Engineer: The target is a bacterial DUF3467 domain-containing protein.

Target sequence: MTKTEPEKKGPRITIPPDLDVVYANLVRITHSPSEFVFDFAQMLPGLKGPTFKSRVLVSPLSAKLIHKALGDNLSKYETNFGEISIPGTSSLADSLFPPPEE

Starting minibinder: SSAPVVVEREIRDKETGEVIGYEPILLLDGRDIPPEEAKEQLKNLIREEAEEDPNITEEDLEEMIEQLERYFEENQ

Backbone model:
Amino acid sequence: MTKTEPEKKGPRITIPPDLDVVYANLVRITHSPSEFVFDFAQMLPGLKGPTFKSRVLVSPLSAKLIHKALGDNLSKYETNFGEISIPGTSSLADSLFPPPEE
Amino acid sequence: SSAPVVVEREIRDKETGEVIGYEPILLLDGRDIPPEEAKEQLKNLIREEAEEDPNITEEDLEEMIEQLERYFEENQ
């Protein structure tokens, strides 16, 4: 079997068709002076513990940029689709009268 | 108002005692997992971590377990 490959058309982001998609519901975020590490894991009922699925290492600058970009994206999401409630800290009263930040 | 940080610890330099890192664990979505089971799986995780990482002291492990117990009591 031969595969037809697309021609390069200039700068763009190409996602490989076989990129593994992982499902994660737990994350461990570790830092040291030189790097940040994101460990994504999946916890399922009936197992002894979470299964780690993916580890991503980034520089501290990249981690800060990811944080800013994610915050901006979440703000746009909430504008379009409504506020995201964090379980265990939210109630109707908290959603209408949020606690002071900081 | 706190983030969904279930347990955390500081990473310290063994020679100087200085904090050189930080390791929070966040449970992003555990709605389909019974709370007592989620707690037990997290205890197993941190026990295994402590066995493999000599920088995790017995005191660190005890503190992390206490954090887990508190988190699940407060977020029931």

Analyst: All structures and binding outcomes here are computed predictions, with nothing measured in an assay.

Engineer: The first design combines L26Y and E49Q. Binder Leu26, in strand 2, pairs its backbone with target Val27 and packs against it, while Glu49, in helix 1, forms a salt bridge with target Arg28. Does predicted binding fall or rise from the starting design, our baseline?

Analyst: It falls sharply, and no reliable bound structure emerges. Extra bulk or the lost charge could be responsible.

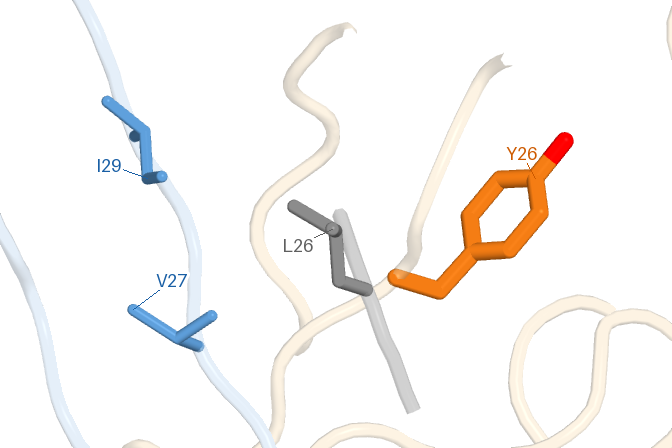
L26Y overlaid on the baseline pose near target Val27 and Ile29, with the old side chain gray, the new one orange and target residues blue. Each close-up shows one of several predicted models, with close polar atoms joined by dashes; the text counts only contacts that most of the models share.

Engineer: Next come E23R and L27P, both in strand 2. Binder Glu23 rests against target Arg28 and Thr30, forming a salt bridge with the arginine, and Leu27 touches target Leu26. Is this worth pursuing?

Analyst: No, it is predicted to bind worse, with an uncertain placement. Arginine may repel target Arg28, and proline may disrupt the strand.

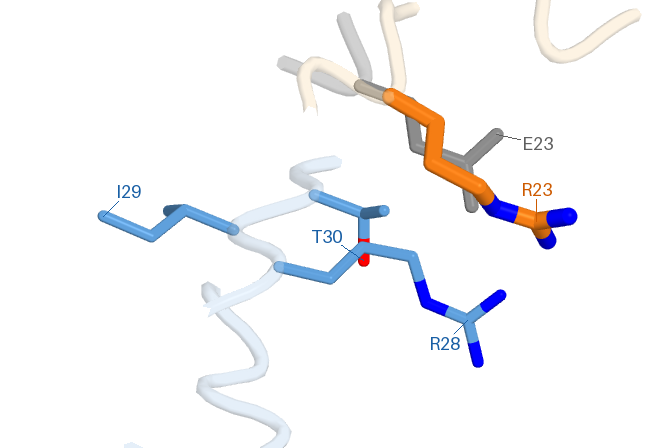
E23R beside target Arg28, Ile29 and Thr30.

Engineer: Is L26Y alone, changing the binder leucine against target Val27, a predicted improvement?

Analyst: No, a large step backward, without a dependable pose. Tyrosine is enough to cause a loss, perhaps because its ring crowds the paired strands.

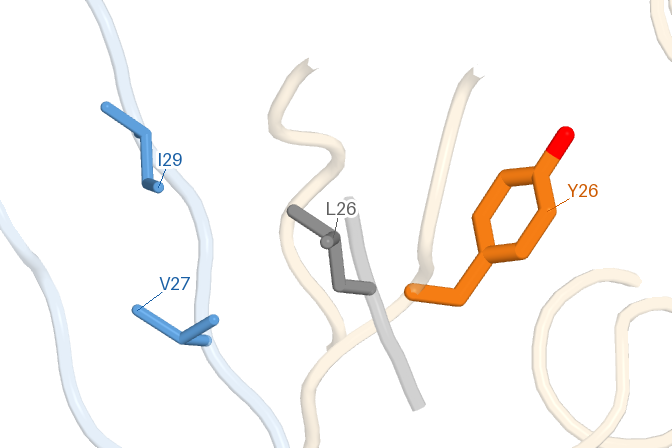
L26Y overlaid on the baseline pose near target Val27 and Ile29.

Engineer: Binder Glu37, in helix 1, touches target Pro45 and hydrogen-bonds to the Gly46 backbone. Does E37R improve recognition?

Analyst: No, predicted recognition worsens, and the binding mode is unclear. Glutamate can accept a hydrogen bond from a backbone NH, which arginine's side chain cannot, so a hold on this target loop is probably lost.

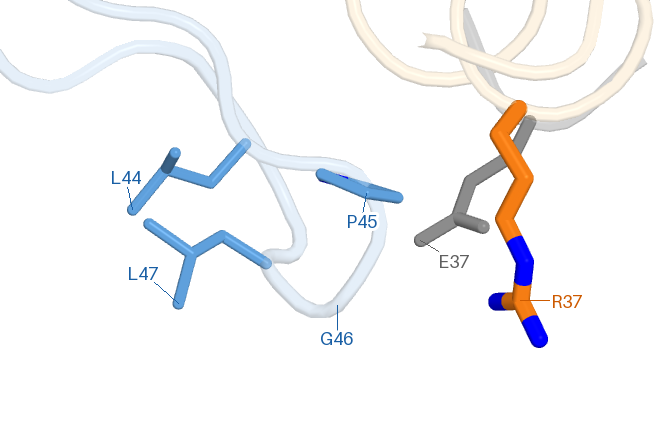
E37R beside target Leu44, Pro45, Gly46 and Leu47.

Engineer: Consider I11V with Q41R. Binder Ile11, in strand 1, has no consistent target contact. Gln41, in helix 1, nestles against target Met43, Leu47, Lys48 and Gly49, hydrogen-bonding to the backbone of Leu44 and Leu47. Stronger or weaker candidate?

Analyst: Much weaker in the prediction, with no convincing complex. I suspect arginine cannot reproduce glutamine's fit, although the valine might affect the binder's fold.

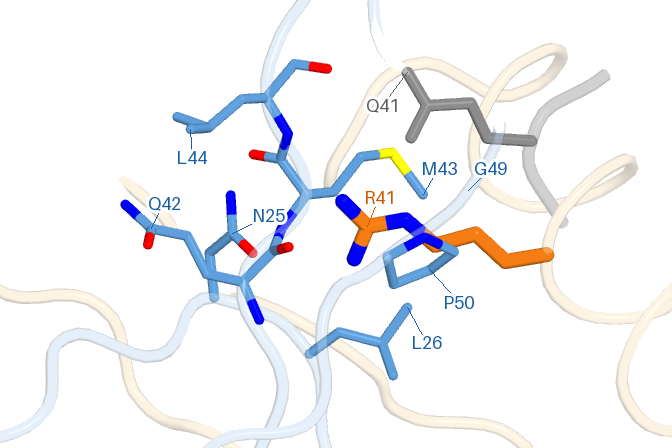
Q41R overlaid on the baseline pose near target Met43, Leu44, Gly49 and Pro50.

Engineer: What is the expected outcome of L26W, at the binder leucine that packs against target Val27?

Analyst: Probably greatly diminished binding, with no trustworthy pose. Tryptophan lacks tyrosine's hydroxyl yet fares badly too, suggesting that size or shape is the problem.

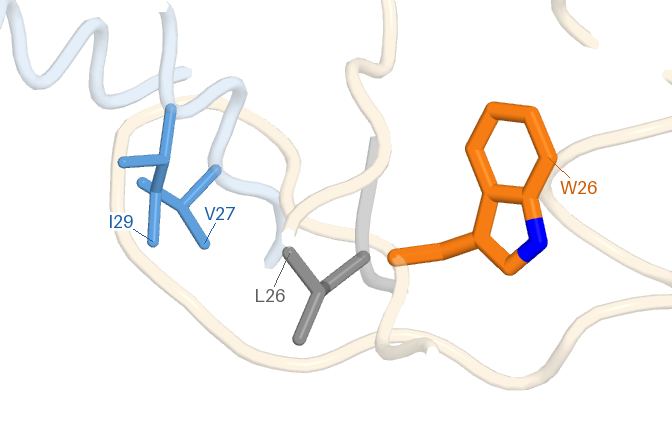
L26W overlaid on the baseline pose near target Val27 and Ile29.

Engineer: Binder Ile33 sits in a loop against target Met43 and Pro45. Is I33R predicted to bind more poorly than the baseline, or more strongly?

Analyst: Far more poorly, and its position on the target is unresolved. Placing a charge against this nonpolar patch likely sacrifices hydrophobic packing.

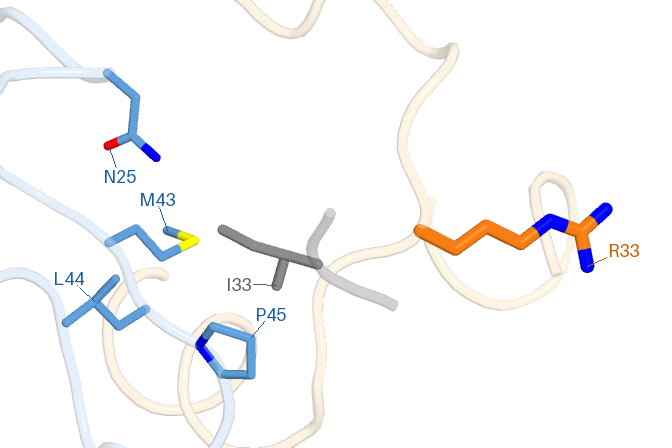
I33R overlaid on the baseline pose near target Asn25, Met43, Leu44 and Pro45.

Engineer: E23V replaces the binder glutamate that touches target Thr30 and bridges to Arg28. Is it worth pursuing?

Analyst: Not for binding, which is predicted to be about unchanged, so the baseline stays. Valine still packs against both residues. The salt bridge seems dispensable, or valine's preference for strands offsets its loss.

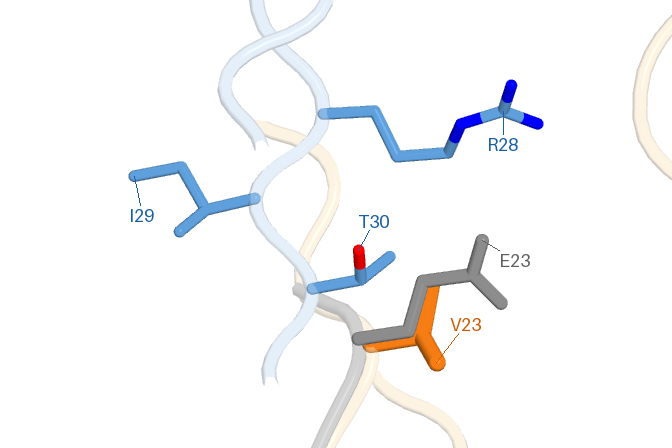
E23V beside target Arg28, Ile29 and Thr30.

Engineer: Q41I replaces the binder glutamine that hydrogen-bonds to target Leu44 and Leu47. Is that a predicted improvement?

Analyst: No, a major setback, yielding no reliable complex. Isoleucine is branched and cannot make side-chain hydrogen bonds. Despite its nonpolar residues, this target loop apparently needs a polar partner for its backbone.

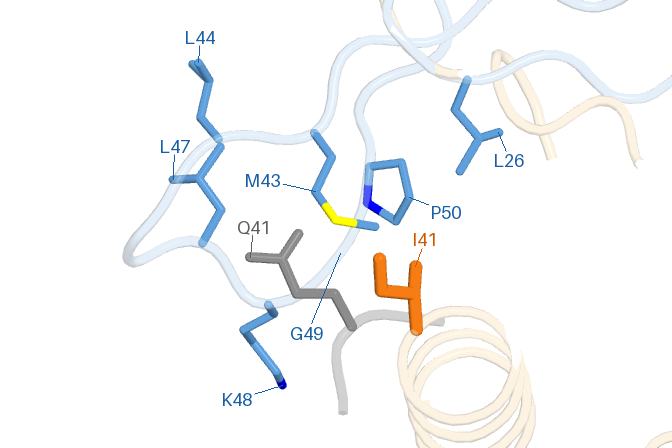
Q41I overlaid on the baseline pose near target Met43, Leu44, Leu47, Lys48 and Gly49.

Engineer: Now P24R with L26F. In strand 2, binder Pro24 packs against target Ile29 and shares a backbone hydrogen bond with it, as Leu26 does with Val27. Does recognition improve?

Analyst: No, predicted recognition is much worse, and the pose is uncertain. Phenylalanine fits the pattern of aromatics faring badly at 26, but the arginine may contribute.

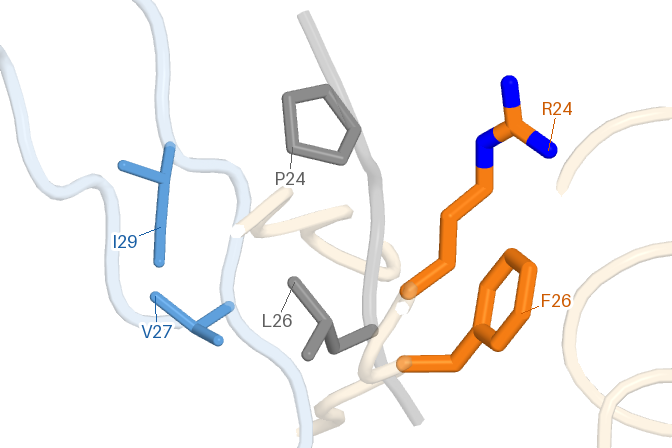
L26F and P24R overlaid on the baseline pose near target Val27 and Ile29.

Engineer: E23Q swaps the binder's acid for an amide beside target Arg28 and Thr30. Stronger or weaker?

Analyst: Much stronger, the prediction suggests, and this becomes the baseline. Gln23 loses the salt bridge but keeps both packing contacts and hydrogen-bonds to Thr30. Binder Ile20 also gains contact with target Pro33. Since valine removes the charge without a gain, the new hydrogen bond plausibly helps seat this end of the strand.

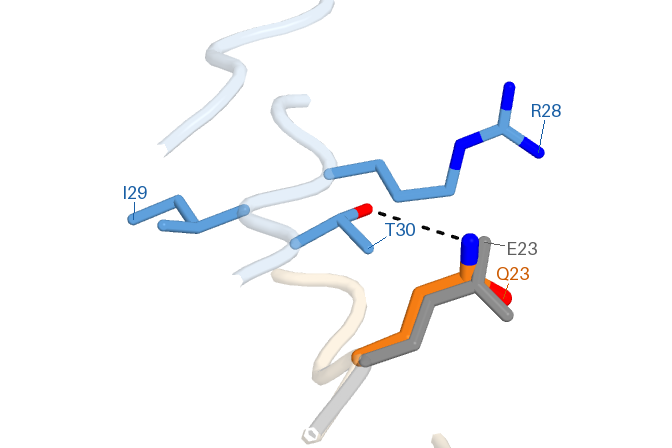
E23Q beside target Arg28, Ile29 and Thr30.

Engineer: Keeping Gln23, take L26I with L27P. Binder Leu26 now packs against target Ile29 as well as Val27, and Leu27 touches target Leu26. What is the expected outcome?

Analyst: Probably much weaker binding. Ile26 retains the leucine's contacts, but Pro27 only grazes target Asn25 and Leu26. Binder Asp29 loses its hydrogen bonds to Asn25, although binder Leu42 gains contact with target Leu26. Proline may distort the strand's end, but neither replacement appears alone.

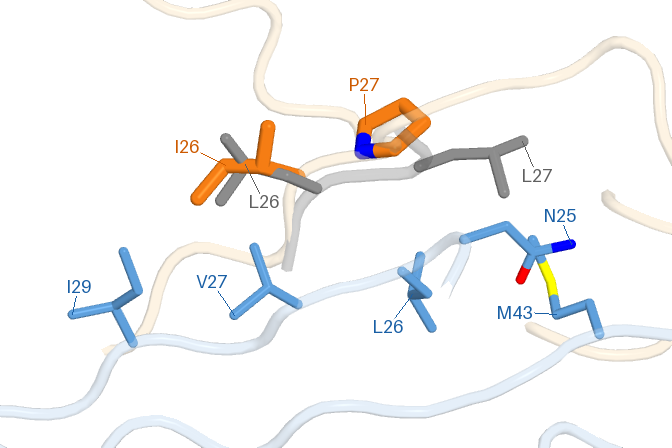
L26I and L27P beside target Asn25, Leu26, Val27, Ile29 and Met43.

Engineer: A38E and Q41R both alter helix 1. Binder Ala38 just brushes target Met43, and Gln41 grips the adjoining loop. Does predicted binding weaken or strengthen?

Analyst: It weakens greatly, leaving no credible pose. Losing Gln41's hydrogen bonds is again a likely cause, though glutamate beside Met43 could also hurt.

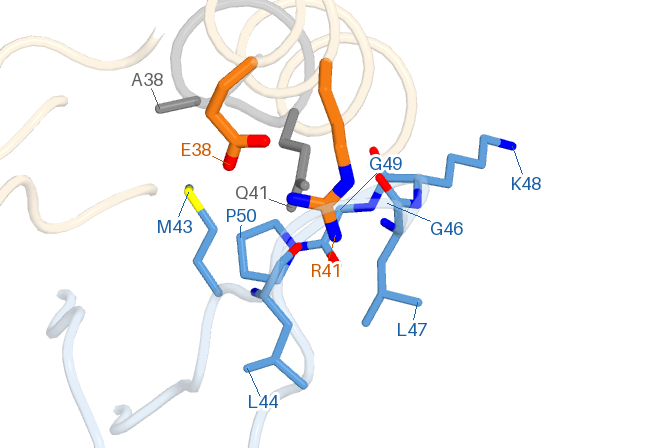
Q41R and A38E overlaid on the baseline pose near target Met43, Leu44, Leu47 and Lys48.

Engineer: E49R replaces the binder's helix glutamate that forms a salt bridge with target Arg28. Is it worth pursuing?

Analyst: No, predicted binding is far worse, with no settled placement. Attraction presumably becomes repulsion, and with Gln23 in place, neither position offers Arg28 an acid.

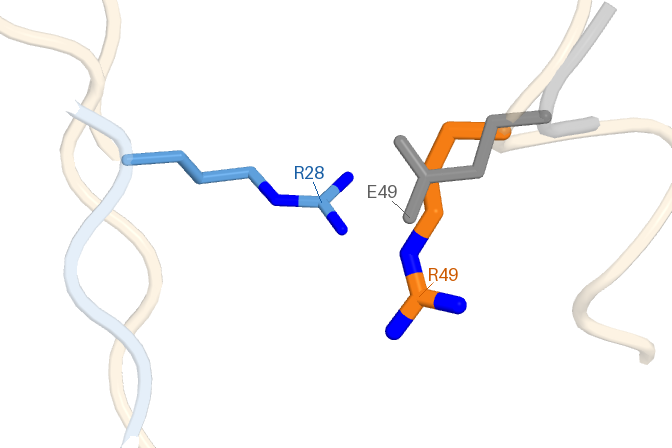
E49R beside target Arg28.

Engineer: What about A3P with P24Q? Binder Ala3, in a loop, grazes target Pro87 and Gly88, while Pro24 packs and pairs with target Ile29. Is this a predicted improvement?

Analyst: Yes, and it becomes the baseline. Pro3 has no consistent target contact, and Gln24 keeps the backbone bond to Ile29 but loses the packing, so these contacts don't explain the gain. Replacing proline restores a backbone NH and may regularize the strand, but neither change can be credited separately.

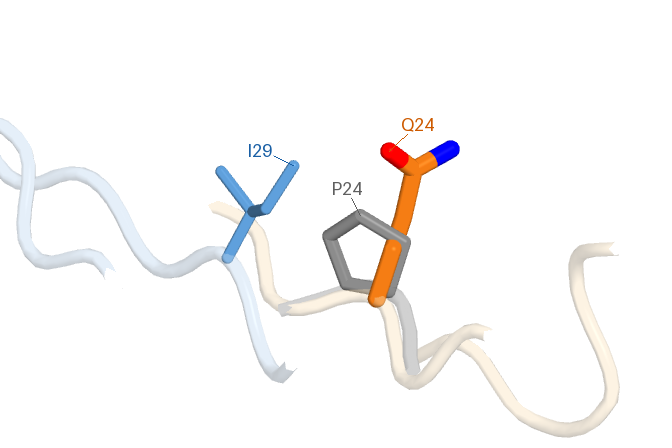
P24Q beside target Ile29.

Engineer: On that baseline, consider L26W with E58P. Binder Leu26 lies against target Val27 and Ile29, and Glu58, in helix 2, has no regular target contact. Does recognition improve?

Analyst: No, predicted recognition drops steeply, with no dependable complex. Tryptophan probably still fits poorly, and proline could also disturb the helix.

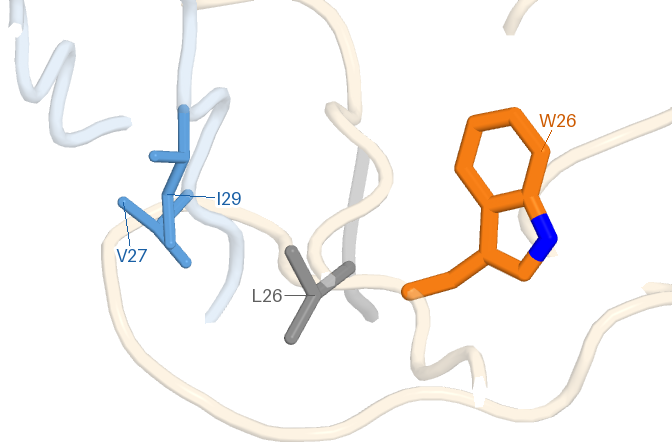
L26W overlaid on the baseline pose near target Val27 and Ile29.

Engineer: Which design is best overall?

Analyst: The one carrying A3P, E23Q and P24Q. It has a confidently modelled interface and is predicted to bind far better than the start.

Final sequence: SSPPVVVEREIRDKETGEVIGYQQILLLDGRDIPPEEAKEQLKNLIREEAEEDPNITEEDLEEMIEQLERYFEENQ

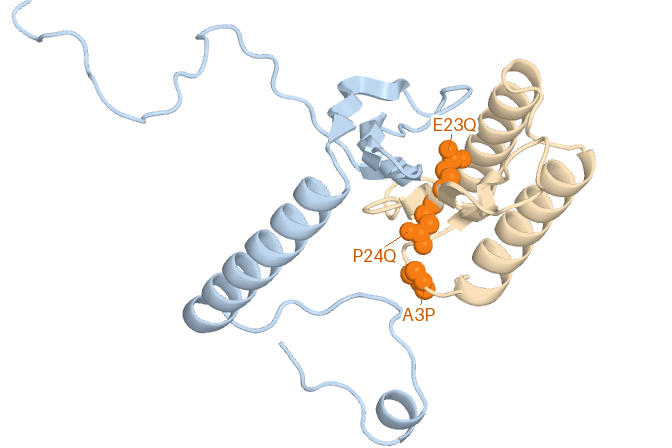
The final complex, with the target pale blue, the binder pale orange and side chains differing from the start as orange spheres.

Engineer: What does this target want from a binder?

Analyst: The predictions favor an extended backbone pairing, with binder residues 22, 24, 26, 28 and 29 bonding along target His31, Ile29, Val27 and Asn25. Along that stretch they favor glutamine at 23 to reach Thr30, and leucine at 26. Glutamine at 24 is favored together with proline at 3.

Against the target's Met43 to Gly49 loop, they favor nonpolar Ile33, with Glu37 and Gln41 hydrogen-bonding to the backbone. Binder Glu49 supplies a negative charge for target Arg28. Binder Leu45 also packs against target Pro50 and Phe52, though no design varies it.

They disfavor aromatics at 26, isoleucine at 41 and arginine at 33, 37 or 49. Arginine at 23 or 41 and proline at 27 also look unfavorable, but appear only alongside other replacements.